# Shaping a minibinder against a VOC domain-containing protein

The starting design is a 66-residue minibinder with four strands and a helix, modelled against a VOC domain-containing protein.

Target sequence: MTDSQPGDLRRTQTEIPADVADIPADPDMPPVRPGMFLLELVPVPVEDIDRAKAFYAALGFHPDVDVRPADGVRIVQFTPPGSACSIVLSEGVPSLDMPVGTLRGLHLVVSDIEQARATFIERGADVGPVEDLGGVFYAAFADPDGNTWTLQHMPWRT

Starting design: GESKIILVVVIKNKKGYLRLYIFVFEDNDLIAYMRFDSVKELKEELEKLKRKYPDAEVQVVLMGSN

This is the structural model for those sequences.
């Protein structure tokens, strides 16, 4: 039996309700074909998971999950819009543990660098200046823990 | 011996489609990440996991978004 509130419901239980069984999976997730290997999950090391969660949610990363499977264990997953690759923030999960803030140069490809930069600044990121490198445009920012991201605009892809 | 948690995540997105995952934890460490294209495939794998780890705690989280 599912929760009675339509559209936005979270429950912990031991069975998948029958009424979700016929709902189709997201067609925007690509199939894996011969010769492919897809990057699906990137751990992002953060000190304060609630602060990082708020930052990524504000930027428009799609929230997938925020769960505590055991005491002292938490995972928070986001998917950037249009990407099949997700990021995961974690607490108490040794195989995902890295020194805080150590990821560098994660790339987010956007359709318009000035628009994306302005939008991310409005949403709380400190985005650096746009750099033009041979007709490809870049602007960098960091999350609150110092993990770095690059917005990238390749004009031929839009 | 070892403590296992099988975490099933079912997310309904704004377009009305599902994203379907299983995470397996052993002693709080993530030992498996799985993504499924259907509830049928997820249920089949969950049954295999339950047989392989009969003492595992199974958690199911259902999420929707609008």
């Amino acid at each position: 039996m599912t929760d009675s509130q339509p559209g936005d419901l979270r429950r912990t239980q031991t069975e998948i309700p029958a009424d979700v069984a016929d709902i189709p999976a997201d067609p925007d997730m690509p199939p894996v074909r011969p010769g492919m290997f897809l990057l699906e999950l990137v751990p992002v090391p953060v000190e304060d998971i609630d602060r990082a969660k708020a930052f990524y949610a504000a930027l428009g990363f799609h929230p997938d999950v925020d769960v505590r499977p055991a005491d002292g264990v938490r995972i928070v997953q986001f998917t950037p819009p249009g990407s099949a690759c997700s990021i995961v923030l974690s607490e108490g999960v040794p195989s995902l543990d890295m020194p805080v803030g150590t990821l560098r140069g994660l790339h987010l490809v956007v359709s318009d660098i000035e628009q994306a930069r302005a939008t991310f600044i409005e949403r709380g990121a400190d985005v650096g200046p746009v750099e033009d490198l041979g007709g490809v445009f870049y602007a960098a920012f960091a999350d609150p823990d110092g993990n770095t991201w690059t917005l990238q605009h390749m004009p031929w892809r839009t | 011996g070892e403590s296992k948690i099988i975490l099933v995540v079912v997310i309904k997105n704004k377009k009305g489609y599902l994203r379907l995952y299983i995470f397996v934890f052993e002693d709080n460490d993530l030992i498996a990440y799985m993504r499924f294209d259907s509830v049928k495939e997820l249920k089949e794998e969950l049954e295999k996991l339950k047989r392989k780890y009969p003492d595992a705690e199974v958690q199911v989280v259902l999420m929707g978004s609008n």

The binder's strands 2 and 4 form backbone hydrogen bonds with the target's N-terminal stretch. Its sheet covers target Val65, Pro69 and Ile75, and its helix meets target Ile16.

All structures, and all judgments of whether binding rises, falls or holds, are computed rather than measured. Each round makes replacements in the parent sequence, the best design so far.

## The strand edges and their neighbours

Q: Round 1 makes K12A, L62M and G64F. Binder Lys12 grazes target Ile23, Leu62 pairs with target Arg11's backbone and touches Pro17, and Gly64 is free. Does predicted recognition improve?

A: No, it is essentially unaffected, so the parent stays. Binder Phe64 gains a backbone bond to target Asp8 while Met62 loses the one to Arg11, perhaps an even trade.

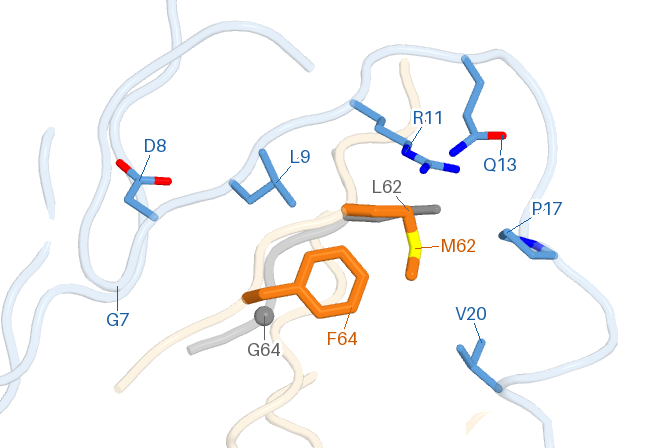
L62M and G64F near target Asp8, Arg11 and Pro17, with old side chains gray, new ones orange and target residues blue. Here and below, any dashes link polar atoms that lie close in one sampled model; the text goes by what most predictions agree on, which may be fewer bonds.

Q: Round 2 makes L30Q and K50F. Binder Leu30 touches target Leu96 and bonds to Ser95; Lys50 has no lasting partner. Would binding be weaker or stronger?

A: Probably neither; the prediction is roughly equal. Binder Gln30 gives up target Leu96, possibly offsetting Phe50's new contacts with target Arg10 and Thr14.

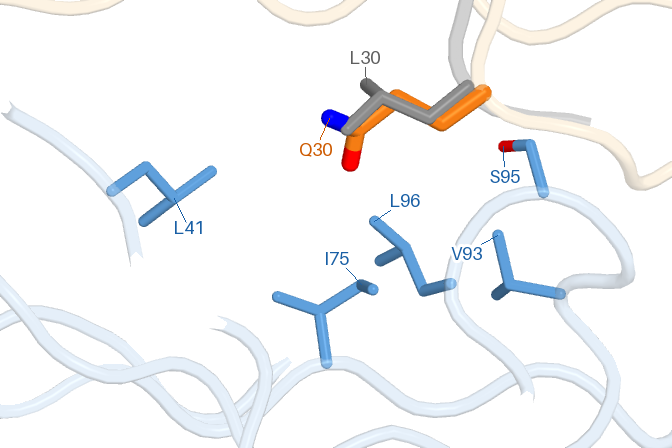
L30Q beside target Ser95 and Leu96.

Q: Round 3 makes R19A, V60A and L62W. Binder Arg19 salt-bridges target Asp26, while Val60 and Leu62 pair with the backbone of target Gln13 and Arg11. Better, worse or tie?

A: A predicted tie. Those bonds disappear, but binder Trp62 covers target Ile16 and Pro17, which may compensate.

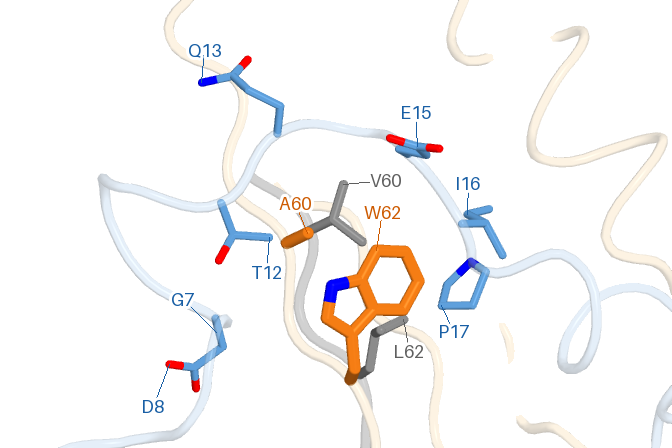
L62W and V60A near target Gln13, Ile16 and Pro17.

Q: Round 4 makes R35K and L62E. Binder Arg35 salt-bridges target Glu40 and touches Met29; Leu62 lies by target Arg11 and Pro17. Is stronger binding predicted?

A: Yes, and this becomes the parent sequence. Binder Lys35 keeps the bridge and bonds to target Ala84's backbone. Binder Glu62 bridges to target Arg11, despite Asp19's like charge nearby. Either replacement could be responsible.

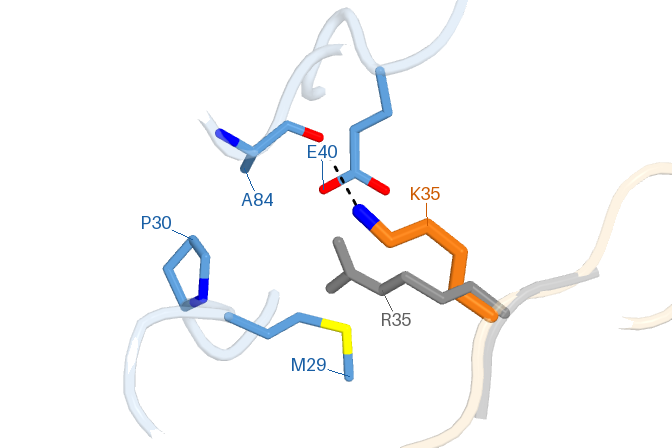
R35K among target Met29, Glu40 and Ala84.

Q: Round 5 makes Y21W and E62T. Binder Tyr21 brushes target Asp64 and Gln77; Glu62 bridges to target Arg11. Does affinity go up or down?

A: Neither, by prediction. Binder Trp21 rests on target Asp64 and Thr62 on target Pro17, so the lost bridge seems replaceable.

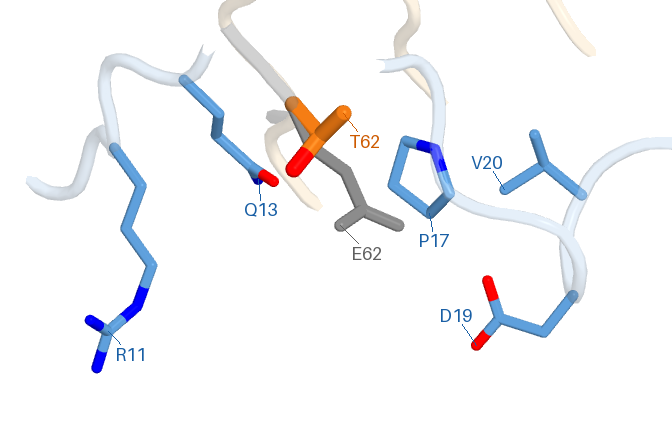
E62T near target Arg11, Pro17 and Asp19.

Q: Round 6 makes L18M, S65P and N66G. Binder Leu18 touches target Val20 and Ile23 and pairs with the backbone of Pro24 and Asp26; the other two are free. Does predicted recognition improve?

A: No, it holds level. Binder Met18, similarly hydrophobic, preserves those contacts, and the tail stays uninvolved.

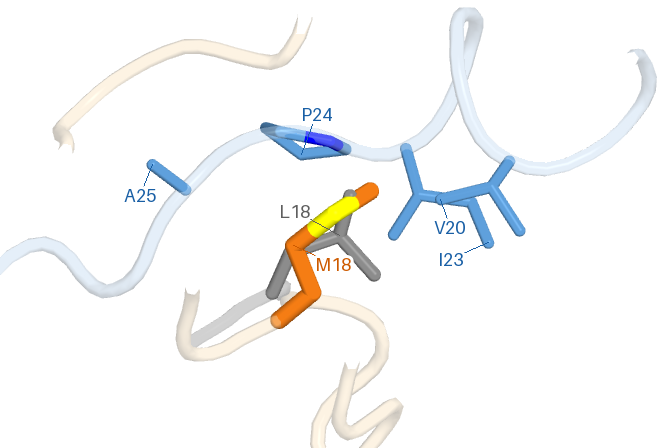
L18M against target Val20 and Ile23.

## The sheet face and its charged rim

Q: Round 7 makes N13K, D29L and D37I. Binder Asn13 hydrogen-bonds to target Asp26, Asp29 to target Ser95, and Asp37 touches target Met29. Weaker or stronger?

A: Stronger, the prediction says, and all three are carried forward. The hydrogen bonds go, but binder Leu29 lies against target Pro94 and Ile37 offers target Met29 a hydrophobic partner. Strand 1 also shifts its contacts, so the cause is unclear.

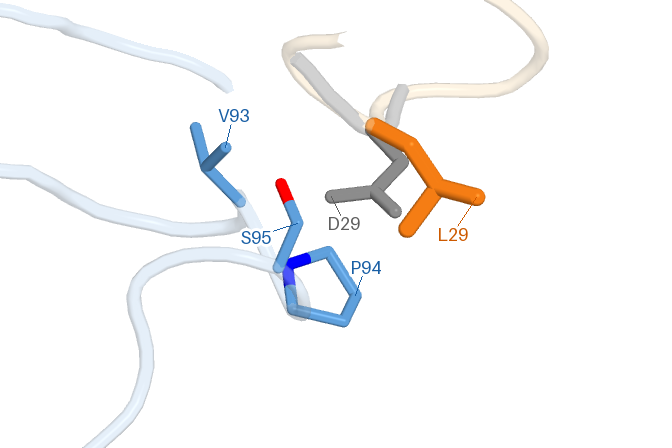
D29L beside target Pro94 and Ser95.

Q: Round 8 makes K4E, R19H and E62P. Binder Lys4 is free, Arg19 now bridges target Asp26 and Asp64, and Glu62 touches target Pro17. Better, worse or tie?

A: Far worse in the model. Binder His19 hardly reaches target Asp26, and Pro62 loses contact. Since an earlier parent tolerated Ala19, proline, which lacks a backbone NH for strand pairing, may share the blame.

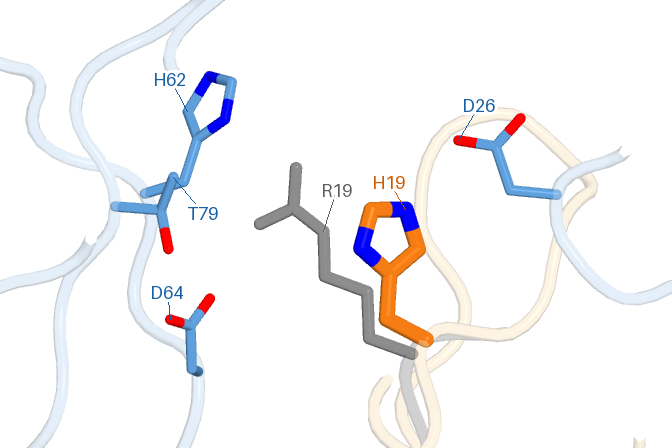
R19H near target Asp26 and Asp64.

Q: Round 9 makes K4G, L18E and Q59K. Binder Lys4 is free, Leu18 touches target Val20 and Ile23, and Gln59 bonds to target Pro69's backbone. Is stronger binding predicted?

A: No, weaker. Binder Lys59 adds a bond to target Arg68, but Glu18 loses target Val20 and the backbone pairing. A charge probably suits that hydrophobic patch poorly.

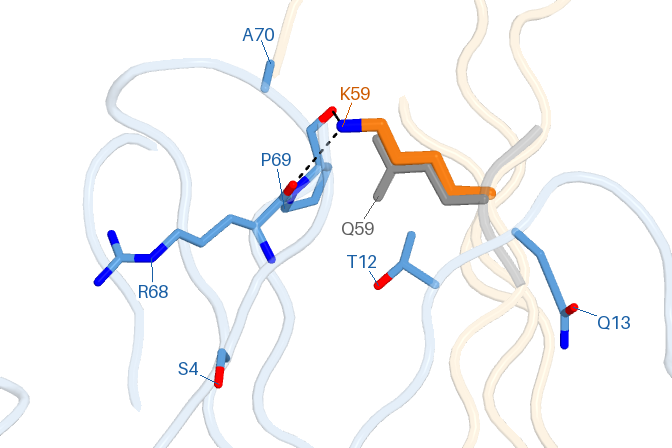
Q59K near target Arg68 and Pro69.

Q: Round 10 makes R19P, E57D and V60S. Binder Arg19 bridges target Asp26 and Asp64, Glu57 grazes target Thr12, and Val60 pairs with target Gln13. Up or down?

A: Predicted affinity goes sharply down, and the binder cannot be placed reliably. Proline and serine both favor strands less than the residues they replace, which may loosen the paired edges.

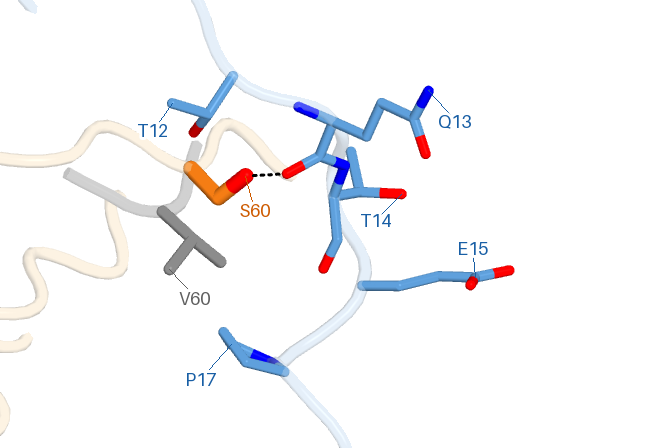
V60S near target Gln13 and Thr14.

Q: Round 11 makes K12R, L29M and K35A. Binder Lys12 contacts target Pro63 and Asp64, Leu29 touches target Pro94, and Lys35 bridges to target Glu40. Does predicted recognition improve?

A: No, it worsens. Binder Met29 keeps its contacts, and Arg12 bridges to target Asp64 as binder Lys14 stops doing so. Ala35 cannot bridge to target Glu40, a plausible cost.

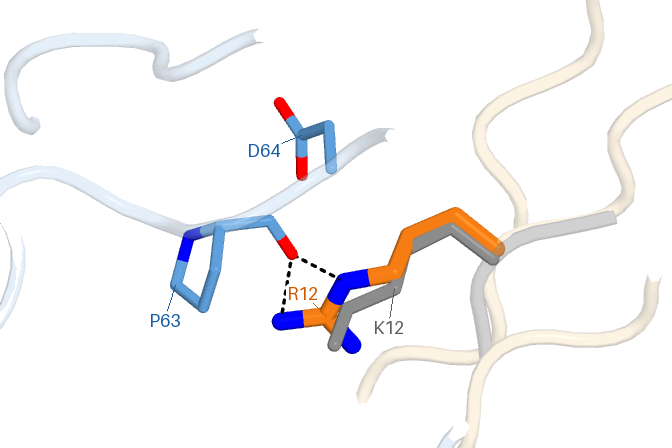
K12R beside target Pro63 and Asp64.

Q: Round 12 makes L18A and E57D. Binder Leu18 sits against target Val20 and Ile23; Glu57 skims target Thr12. Weaker or stronger?

A: Much weaker, by prediction, with no dependable binding arrangement. Alanine is probably too small for the patch, though Asp57 also appeared in round 10 and cannot be cleared.

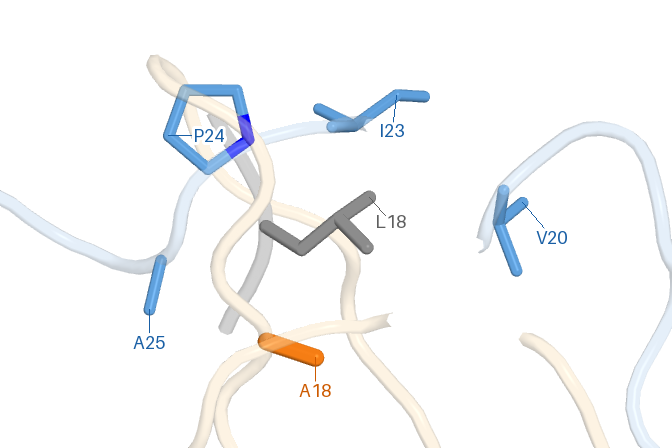
L18A, laid onto the earlier design's pose, near target Val20 and Ile23.

Q: Round 13 makes K35D, S38I and M63K. Binder Lys35 bridges to target Glu40, Ser38 brushes target Ala25, and Met63 touches target Val65 and Asp66. Better, worse or tie?

A: Far worse in the model, which finds no convincing placement. Binder Asp35 would face target Glu40, so repulsion may contribute.

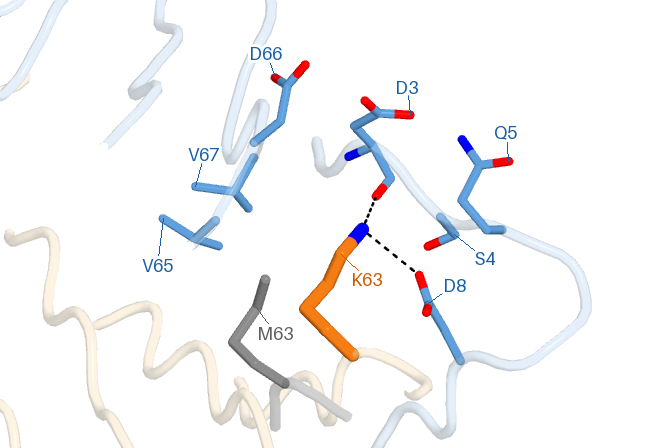
M63K near target Val65 and Asp66.

## Strand 1, the helix and nearby contacts

Q: Round 14 makes I6W, K12Y and K43Y. These binder positions touch target Pro69, Asp64 and Ile16, respectively. Is stronger binding predicted?

A: No, much weaker. Each ring adds contact, yet binder Ile11 loses target Ile16 and Lys14 loses its bridge to target Asp64. The bulk may displace neighbours.

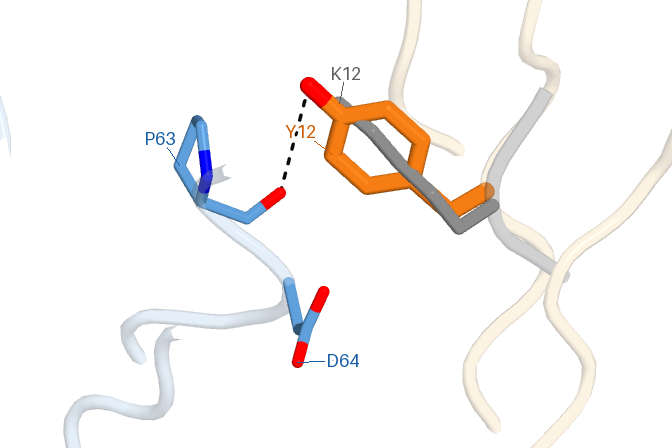
K12Y beside target Pro63 and Asp64.

Q: Round 15 makes I6Y, G16Y and F25W. Binder Ile6 and Phe25 share target Pro69, Phe25 also meets target Ile75 and Val93, and Gly16 skims target Pro24. Up or down?

A: Far down in the prediction, leaving the binder's position uncertain. Larger rings may crowd target Pro69, or the binder's loop may need glycine's flexibility.

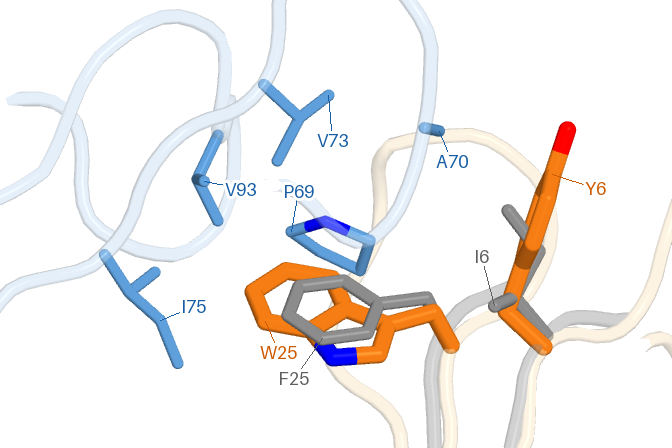
F25W and I6Y around target Pro69, Ile75 and Val93.

Q: Round 16 makes L18F and L29H. Binder Leu18 touches target Val20 and Ile23; Leu29 touches target Pro94 and Ser95. Does predicted recognition improve?

A: No, it worsens. Both new residues keep their partners while strand 1 shifts, so the contacts offer no clear explanation.

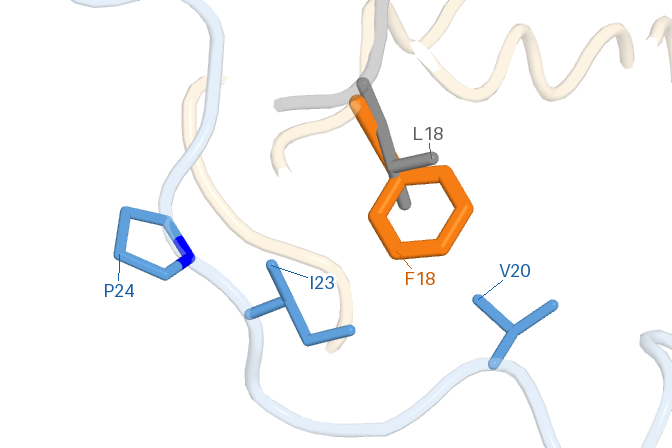
L18F against target Val20 and Ile23.

Q: Round 17 makes K12S, L29D and K43S. Binder Lys12 contacts target Pro63 and Asp64, Leu29 meets target Pro94 and Ser95, and Lys43 touches target Ile16. Weaker or stronger?

A: Stronger, by prediction, and all three are kept. Binder Ser12 bonds to target Asp64's backbone, Asp29 regains its bonds to target Ser95, and Leu46 meets target Ile16 as Ser43 recedes. Position 29 has changed both ways in improving rounds, so its own contribution is uncertain.

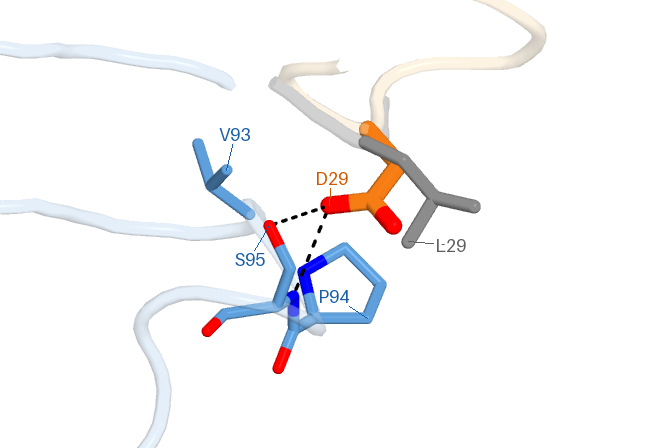
L29D beside target Pro94 and Ser95.

## What the target asks of a binder

Round 17 gives the best design, predicted to bind far better than the start. It carries K12S, N13K, R35K, D37I, K43S and L62E.

Final design: GESKIILVVVISKKKGYLRLYIFVFEDNDLIAYMKFISVKELSEELEKLKRKYPDAEVQVVEMGSN

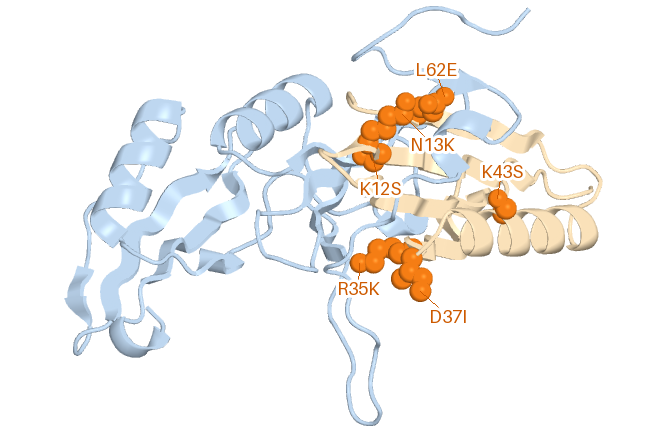
The whole final complex, target pale blue and binder pale orange, with side chains that differ from the start as orange spheres.

Because replacements came in groups, these preferences are inferences. The predictions favor backbone pairing through binder positions 18, 60 and 62, with leucine or methionine at 18 against target Ile23. They favor a positive residue at 35 facing target Glu40, and retaining binder Lys14 and Arg19 near target Asp64 and Asp26.

Binder Ile6, Val8, Phe23 and Phe25 provide hydrophobic cover for target Val65, Val67, Pro69 and Ile75. Serine fits at binder positions 12 and 43, aspartate or leucine at 29, and glutamate, among several options, at 62.

The predictions discourage proline at 19 or 62, small, charged or aromatic residues at 18, loss of the positive charge at 35, and added aromatic bulk along strand 1.